# Swapping side chains on a nanobody against an I42 family protease inhibitor

The target is a protease inhibitor I42 family protein from Micrococcaceae.

Target sequence: MINVVAGEMFTVDFRATPSTGYQWSVTGIPDAVELVENRFVPDGPAADPAPRAGAGGTHTFTFLANHNGRIVLHFELKRVWEETGIDHRDVAVTIG

Starting nanobody, numbered sequentially along the chain: QVQLVESGGGLVQAGGSLRLSCTASGRTASNLNMAWFRQAPGKEREFLATVMWIGGAIYYMDSVKGRFTISRDKGKNTVYLQMDSLKPEDTAVYYCTAAGVSGNKFDYWGQGTQVTVSS

Computed backbone of the complex, before any changes:
């Protein structure tokens, strides 16, 4: 559950390992919010010079809350070129 | 709105090479998953390769792995497909595509560029 005031921004974070082709995406964004940024920050330079395969990072979606209300954001983990994802996450947001 | 413009298609002998390029313009052009598809006459569109905006991750279909190389310039708005060891069965219209801001599917398509590989 995310609580935010209309006019303010909020974020939703996911762990990502891009080499697999799977990435989180959001579908059916309600009018009450707007996706304003989609960002990936790799984990910092590995303390070890040879990190294990599957280097990861944080994928952050940034939304602007436009209108009071309650919404659910639907995220899906899939390869963009495939029809079916392998995971999903719903995130409830209260804007008030 | 994103606009995609392909170039680099043409006629080439089997065994030859071509380099396709695609420039994205418009809002958010730098944060797009970009990909190449092709469509041969009478066949369905075929996904070939993608360069993902997250970490620059690259994925190839087995049919082109080792022969085709996708890359993206440092400005992130131009994507290339280097096609080596071309075969007559590579003859198709090649499309540049991009996923929308949500990243869920390839919403934007170029008009395509013809590649013809003669035997």
């Amino acid at each position: 559950m995310i609580n935010v005031v209309a006019g303010e921004m909020f974020t939703v974070d996911f762990r990502a390992t891009p080499s697999t082709g799977y990435q989180w995406s959001v579908t059916g964004i309600p009018d009450a919010v707007e996706l304003v940024e989609n960002r990936f920050v790799p984990d910092g330079p590995a303390a070890d010079p040879a990190p294990r395969a599957g280097a990861g990072g944080t994928h952050t979606f940034t939304f602007l809350a436009n209108h009071n209300g309650r919404i659910v954001l639907h995220f899906e983990l899939k390869r963009v070129w495939e029809e079916t994802g392998i995971d999903h996450r719903d995130v409830a947001v209260t804007i008030g | 709105q994103v606009q995609l413009v392909e170039s680099g298609g043409g006629l080439v002998q089997a065994g030859g090479s071509l380099r396709l390029s695609c420039t994205a313009s418009g809002r958010t052009a730098s944060n797009l998953n970009m990909a190449w598809f092709r469509q041969a006459p009478g066949k369905e569109r075929e996904f070939l390769a993608t360069v993902m905006w997250i970490g620059g991750a690259i994925y190839y279909m087995d049919s082109v792995k080792g022969r085709f190389t996708i890359s993206r310039d440092k400005g992130k708005n131009t994507v290339y497909l280097q096609m080596d060891s071309l075969k007559p069965e590579d003859t198709a219209v090649y499309y540049c595509t991009a996923a929308g801001v949500s990243g869920n599917k390839f919403d934007y398509w170029g008009q395509g560029t013809q590649v013809t590989v003669s035997s």

Every structure and binding outcome here is predicted from a model of the interface, and none is measured.

1. Does Met52Phe/Lys105Phe leave predicted binding intact? Result: No, it impairs it. The binder's Met52, in CDR2, rests against target Gly21 and Gln23, while Lys105, in CDR3, only grazes target Val80. A rigid ring may fit poorly where flexible methionine lay, but the variant cannot be placed reliably, so neither swap can be singled out. The starting design remains the incumbent, the best so far.

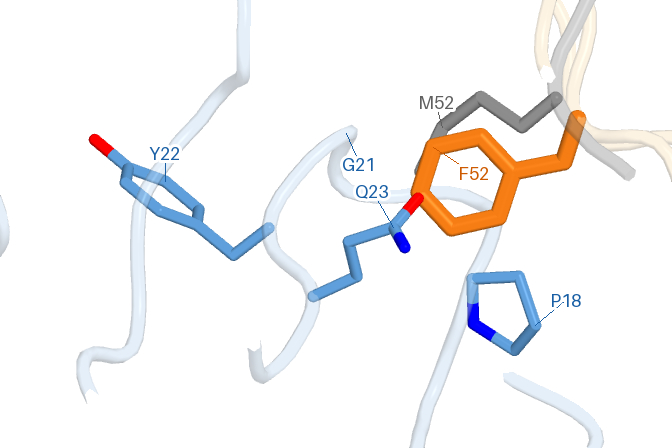
Met52Phe near target Pro18, Gly21, Tyr22 and Gln23, with the variant laid onto the earlier pose, the old side chain gray, the new one orange and target residues blue. Only one of the repeated predictions is pictured each time, with dashes for its possible hydrogen bonds; the text follows the consensus of the predictions, so the two can differ.

2. Would replacing the incumbent with Gly55Asp/Ala57Trp/Ser102Trp improve our hit? Result: No, it is a predicted setback. In CDR2, Gly55 brushes target Phe40 and Ala57 sits against target Pro18. In CDR3, Ser102 shares a backbone hydrogen bond with target Val26. All three small residues grow, so crowding is plausible, though there is no dependable pose to confirm it.

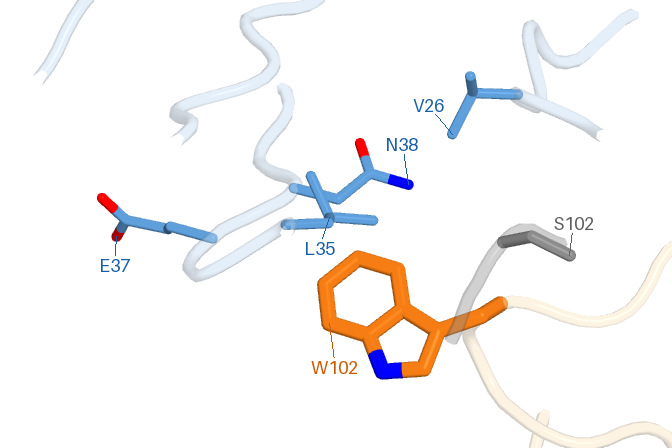
Ser102Trp with target Val26, Leu35, Glu37 and Asn38.

3. Would Thr50Ile/Phe106Leu make this binder worse or better? Result: Better, by prediction. Ile50 in CDR2 keeps threonine's contact with target Trp81, and Leu106 in CDR3 keeps phenylalanine's contacts with target Val80 and Trp81. The binder's framework Phe37 now reaches Trp81 and its Ala99 reaches Val80, although its Ile54 leaves target Gln23. Trading a hydroxyl for hydrocarbon and a ring for a smaller side chain may give the tryptophan a snugger nonpolar pocket. Both swaps enter the incumbent.

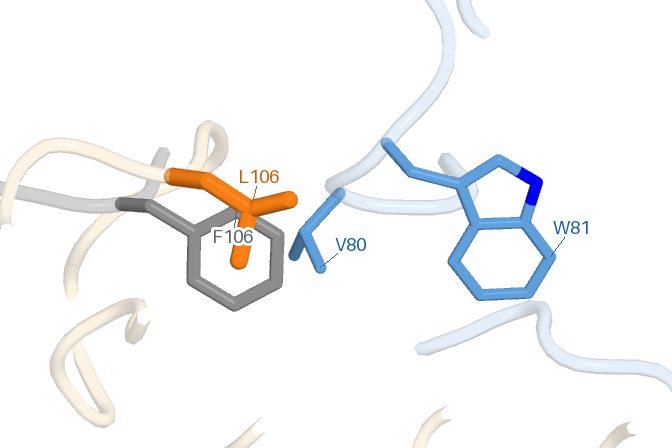
Phe106Leu with target Val80 and Trp81.

4. Suppose Trp53Pro/Gly103Ala/Asp107Thr is introduced. What happens to binding? Result: It is predicted to improve. Trp53 in CDR2 lies against target Asn38, Arg39 and His59, whereas proline merely skims target Gln23. In CDR3, position 103 stays in light contact and 107 has no steady partner. The binder's Ser102 recovers its backbone bond to target Val26, absent in the previous incumbent, while Ala99 loses target Val80 and Asn104 loses a hydrogen bond to target Glu76. Proline and alanine may steady the loops by restricting the backbone. All three swaps carry forward.

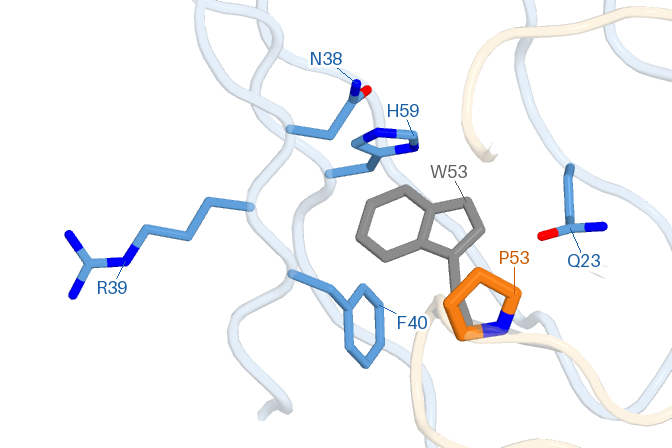
Trp53Pro with target Gln23, Asn38, Arg39, Phe40 and His59.

5. Would you keep the Ser102Val/Leu106Ser variant or drop it? Result: Drop it; predicted binding suffers badly. Serine at 106 gives up leucine's packing on target Val80 and Trp81 and its backbone bond to Val80. Val102 makes only glancing contacts, and the bond to target Val26 passes to the binder's Ala103. The binder's Asn104 also loses target Thr27 and Lys78. CDR3 appears to slip out of its seat.

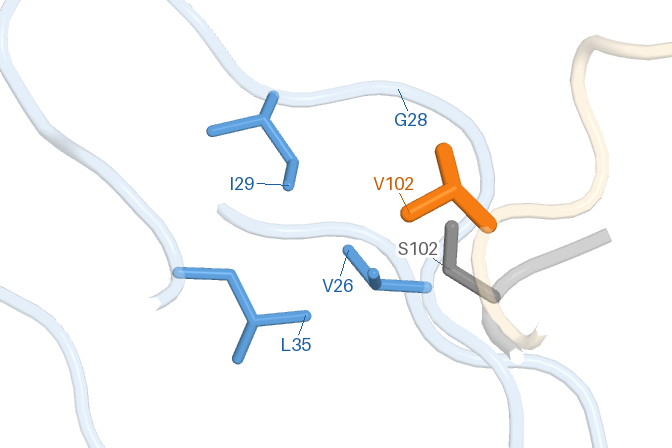
Ser102Val with target Val26, Gly28, Ile29 and Leu35, the old binder laid onto the new pose.

6. For Pro53Asp/Tyr59Arg/Asn104Leu, which way does binding move? Result: Steeply downward, in the model. Pro53 makes little contact, but Tyr59 in CDR2 lies against target Thr20, Arg79 and Trp81 and hydrogen-bonds to Arg79. Asn104 in CDR3 touches target Thr27 and bonds to Lys78 through a backbone contact. Arginine near Arg79 could be repelled, and leucine removes a polar group, but no trustworthy pose emerges to test either idea.

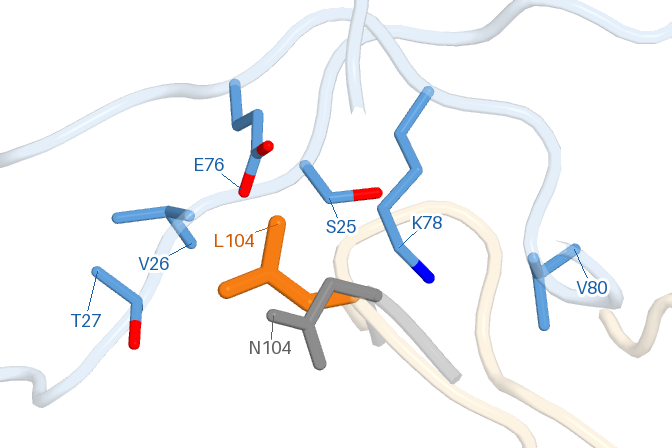
Asn104Leu with target Ser25, Val26, Thr27, Glu76, Lys78 and Val80.

7. Does predicted binding survive Tyr59His/Val101Phe unharmed? Result: No, it weakens. His59 in the binder touches target Thr20, Gly21 and Trp81 and bonds to the backbone of Ser19, but loses Arg79, perhaps for lack of tyrosine's reach. Phe101 in CDR3 meets target Asn38 just as valine does. The binder's Asn104 gains a bond to target Glu76, while Ser102 loses its bond to target Val26.

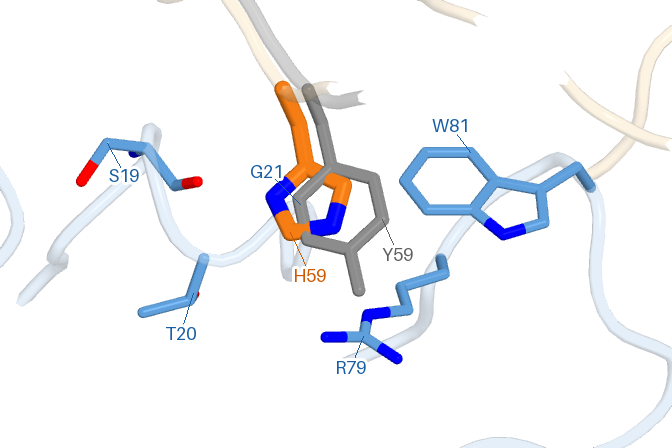
Tyr59His with target Ser19, Thr20, Gly21, Arg79 and Trp81.

8. Would trading the incumbent for Ile50Thr/Ala103Gly/Leu106Phe be a step forward? Result: No, it is a large predicted setback. All three swaps restore starting residues. Thr50 and Phe106 still touch target Trp81, but the binder's Phe37 no longer does, and 106 loses its backbone bond to target Val80. Gly103 remains peripheral. The binder's Tyr59 also loses its bond to target Arg79, and Ile54 shifts from target Pro18 toward Asn38 and Arg39. How the pocket closes around Trp81 seems to matter more than simply touching it.

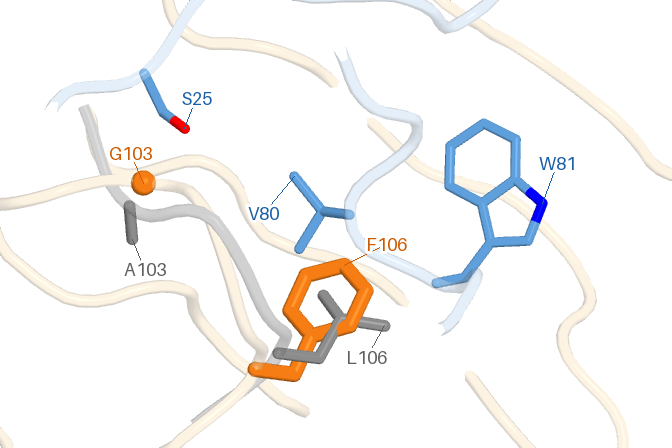
Leu106Phe and Ala103Gly with target Ser25, Val80 and Trp81.

9. Hypothetically, is the binder better or worse with Val101Thr/Asn104Gln? Result: Worse, as modelled. Thr101 adds a hydrogen bond to target Asn38. The longer Gln104 keeps target Thr27 and Lys78, bonds to Ser25 and reaches Glu76. Between them, however, the binder's Ser102 loses its backbone bond to target Val26. New polar contacts must pay for displacing water, and these may not make up for the lost backbone pairing.

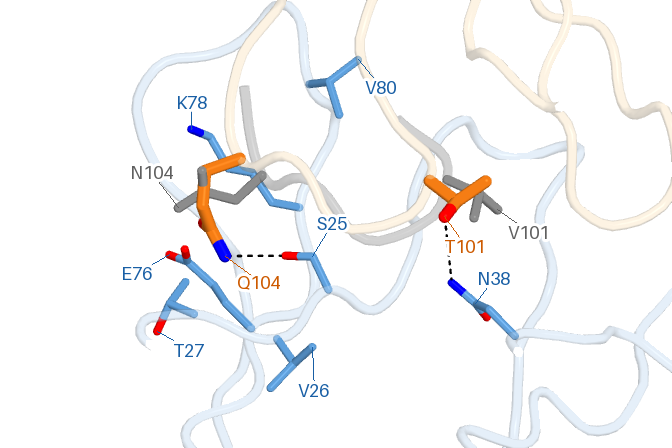
Asn104Gln and Val101Thr with target Ser25, Val26, Thr27, Asn38, Glu76, Lys78 and Val80.

10. Suppose we make Ile58Thr. What becomes of binding? Result: Little change is predicted. Either side chain at this CDR2 position only brushes target Ser19, so the added hydroxyl presumably has little to gain or disturb. The incumbent keeps isoleucine.

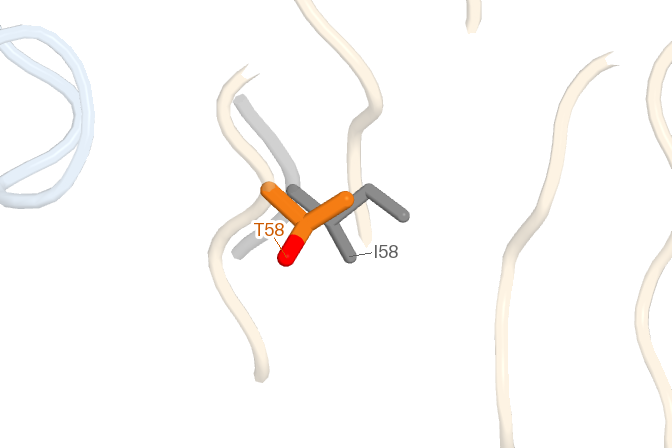
Ile58Thr, with no target residue close enough to be drawn.

11. Should we keep Ile50Thr/Leu106Ile or drop it? Result: Drop it; predicted binding falls sharply. Both binder positions press on target Trp81 in the incumbent, and the variant has no reliable pose. Threonine makes the pocket more polar, while isoleucine branches closer to the backbone than leucine and may fit differently. Either swap could be responsible.

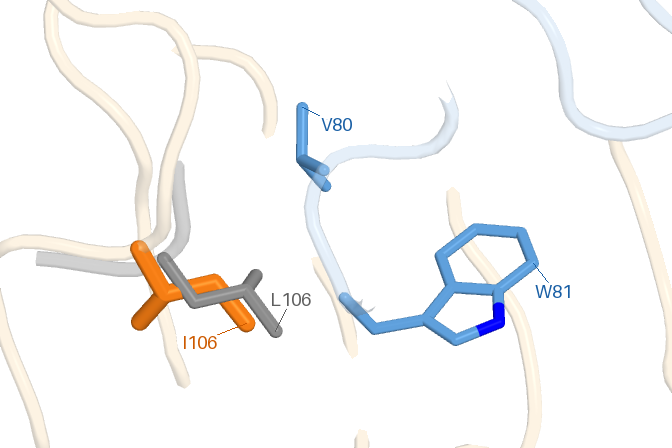
Leu106Ile with target Val80 and Trp81.

12. In which direction does Tyr59Arg/Lys105Leu shift binding? Result: Far downward, by prediction. The binder's Lys105 only skims target Lys78 and Val80, whereas Tyr59 has close partners in target Thr20, Arg79 and Trp81. As in variant 6, arginine at 59 comes with an unresolved pose. That casts suspicion on a positive charge beside Arg79, although the swap is not isolated in either case.

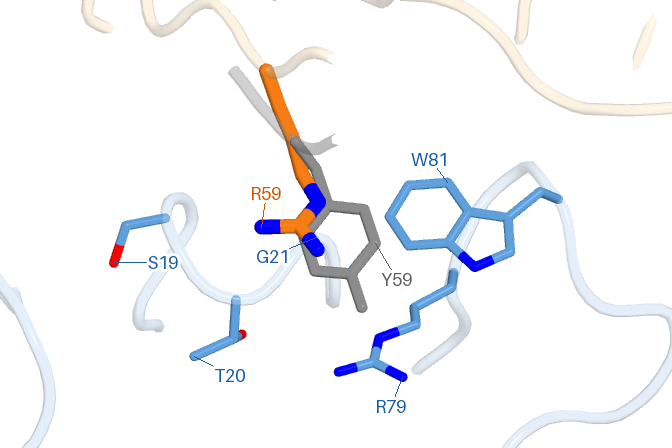
Tyr59Arg with target Ser19, Thr20, Gly21, Arg79 and Trp81.

13. Does Pro53Trp/Gly100Arg/Ala103Gly preserve predicted binding? Result: No, it impairs it severely. The binder's Pro53 and Ala103 touch the target only lightly, and Gly100 in CDR3 has no steady contact, so existing contacts explain little. The model cannot settle on a pose. Two swaps undo part of variant 4, while arginine adds bulk and charge where the loop may need glycine.

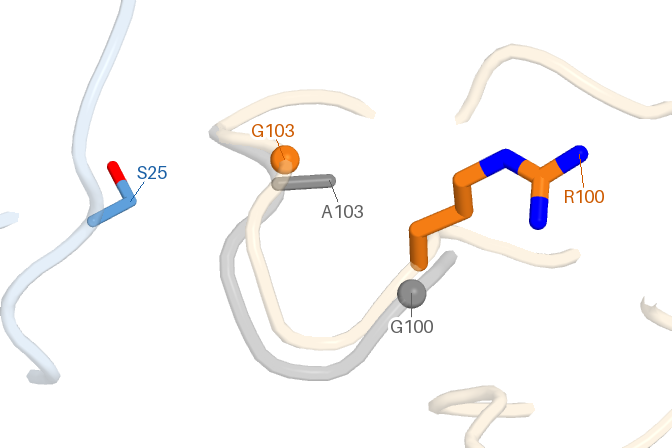
Ala103Gly and Gly100Arg with target Ser25.

14. Would Ile54Val/Ser102Tyr give us a better hit than the incumbent? Result: No, the prediction is a setback. The shorter Val54 in CDR2 keeps target Phe40 and His59 but loses Pro18. Tyr102 lies against target Leu35 and Asn38, and the backbone bond to Val26 disappears. The binder's Asn104 gains a bond to target Glu76. The ring may hold CDR3 away from the Val26 strand, though the valine could share the cost.

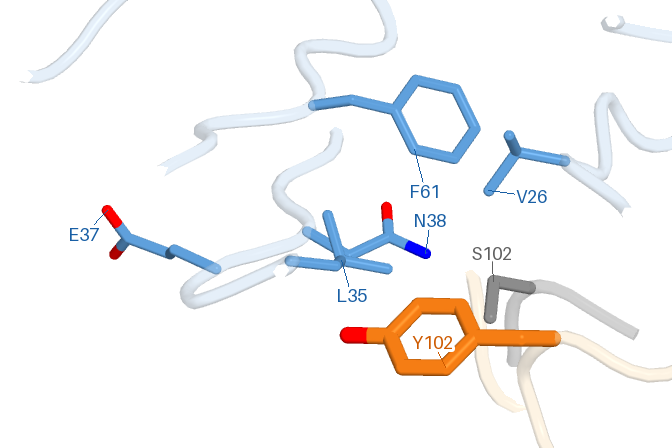
Ser102Tyr with target Val26, Leu35, Glu37, Asn38 and Phe61.

15. Would Asn33Asp make binding worse or better? Result: Much worse, in the model. Asn33 in CDR1 hydrogen-bonds to target Gln23, and this swap alone leaves the binder without a convincing pose. Aspartate is nearly the same shape, but it lacks the amide's hydrogen-bond donor and brings a negative charge. The site probably needs that donor, or cannot accommodate the charge.

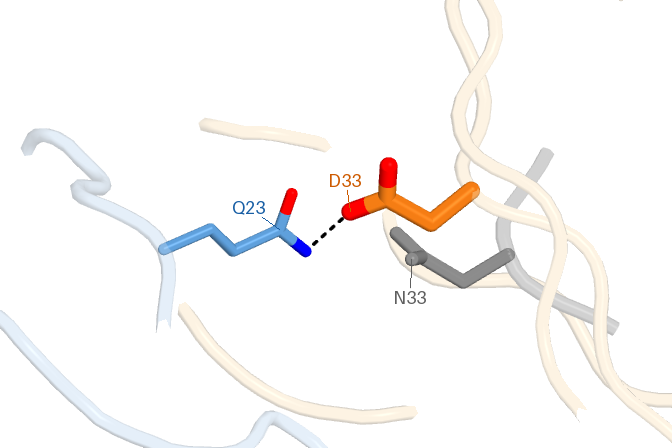
Asn33Asp with target Gln23.

16. Suppose Gly56Asp is introduced. How does binding respond? Result: It is expected to improve. Neither residue at this CDR2 position contacts the target steadily, and the only new contact is between the binder's Tyr59 and target Gly21. The contacts offer no direct explanation, though aspartate might favor a helpful loop shape. Asp56 joins the incumbent.

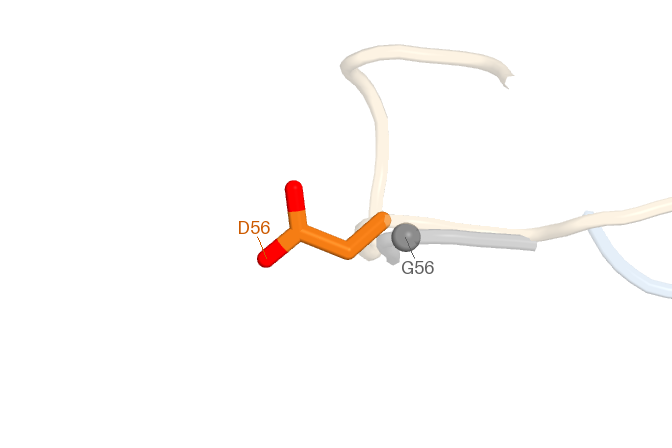
Gly56Asp, with no target residue near enough to be drawn.

17. Is Gly55Asp/Ser102Gly/Leu106Phe one to keep or to drop? Result: Drop it; modelled binding suffers greatly. Asp55 comes to rest on target Pro18, but the binder's Ile54 loses target His59 and its Tyr59 loses target Gly21. Gly102 only grazes its surroundings and lacks the backbone bond to target Val26. Phe106 keeps its packing but loses the bond to target Val80. With both backbone bonds gone, CDR3 is probably held less firmly.

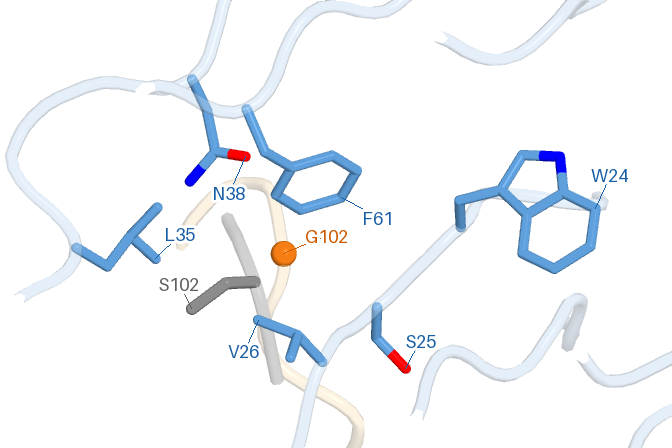
Ser102Gly with target Trp24, Ser25, Val26, Leu35, Asn38 and Phe61.

18. Which way does binding go with Ile58Asn/Tyr59Glu? Result: Sharply downward, as computed. Asn58 loses a faint contact with target Ser19. Glutamate might seem a natural partner for target Arg79, yet Glu59 retains only Trp81, giving up Thr20, Gly21 and the Arg79 bond. Around target Gln23, the binder's Ile54 moves in while Asn33 and Met52 lose contact. Since 58 tolerates threonine, the missing tyrosine is the likelier cause.

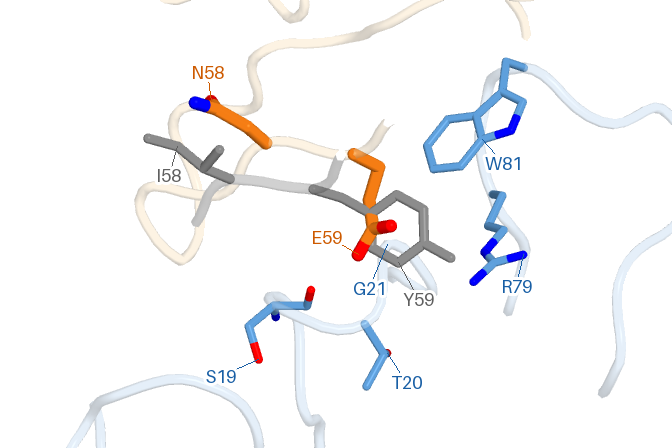
Tyr59Glu and Ile58Asn with target Ser19, Thr20, Gly21, Arg79 and Trp81.

19. Does Tyr59Leu/Lys105Arg/Leu106Asp leave predicted binding intact? Result: No, it damages it heavily. Leu59 keeps only target Trp81 and has no hydroxyl to offer Arg79. Arg105 and Asp106 make no steady contact, and the binder's Asn104 loses its backbone bond to target Lys78. The binder's Asn33 newly touches target Val80. Like serine before it, aspartate at 106 seems too polar and short for the Val80 and Trp81 surface.

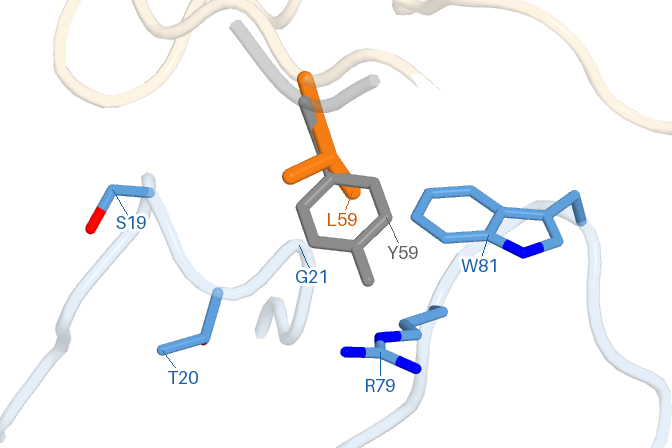
Tyr59Leu with target Ser19, Thr20, Gly21, Arg79 and Trp81.

The best design overall is variant 16, carrying Thr50Ile/Trp53Pro/Gly56Asp/Gly103Ala/Phe106Leu/Asp107Thr. Its modelled interface is confident, and it is predicted to bind far better than the starting nanobody.

Final sequence: QVQLVESGGGLVQAGGSLRLSCTASGRTASNLNMAWFRQAPGKEREFLAIVMPIGDAIYYMDSVKGRFTISRDKGKNTVYLQMDSLKPEDTAVYYCTAAGVSANKLTYWGQGTQVTVSS

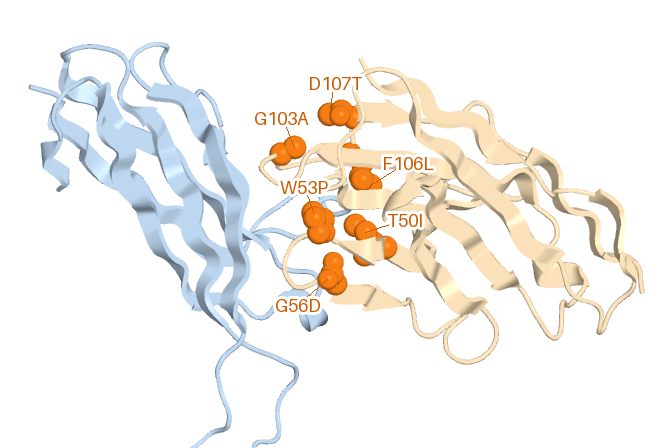
The whole final complex, with the target pale blue, the binder pale orange and side chains that differ from the start as orange spheres.

So what does this target want from a binder? The predictions favor a close nonpolar pocket for target Trp81, built from the binder's Phe37, Phe47, Ile50, Tyr59 and Leu106. Isoleucine at 50 and leucine at 106 do best as a pair. Tyrosine at 59 supplies both a ring for target Thr20, Gly21 and Trp81 and a hydroxyl for Arg79.

They also favor a CDR3 held by backbone hydrogen bonds, from Ser102 to target Val26, Asn104 to target Lys78 and Leu106 to target Val80, with Val101 against target Asn38. Target Gln23 is served by the binder's neutral Asn33 and by Met52, while Ile54 covers target Pro18, Phe40 and His59. Pro53, Ala103 and Thr107 help as a group and Asp56 helps alone, all with little direct contact, and position 58 accepts threonine.

The clearest thing to avoid is aspartate at 33. The predictions also disfavor replacing Tyr59 or Ser102 and putting polar residues at 106, though those swaps always come with others. Added bulk or extra side-chain hydrogen bonds do not pay off in the variants that lose the backbone pairing.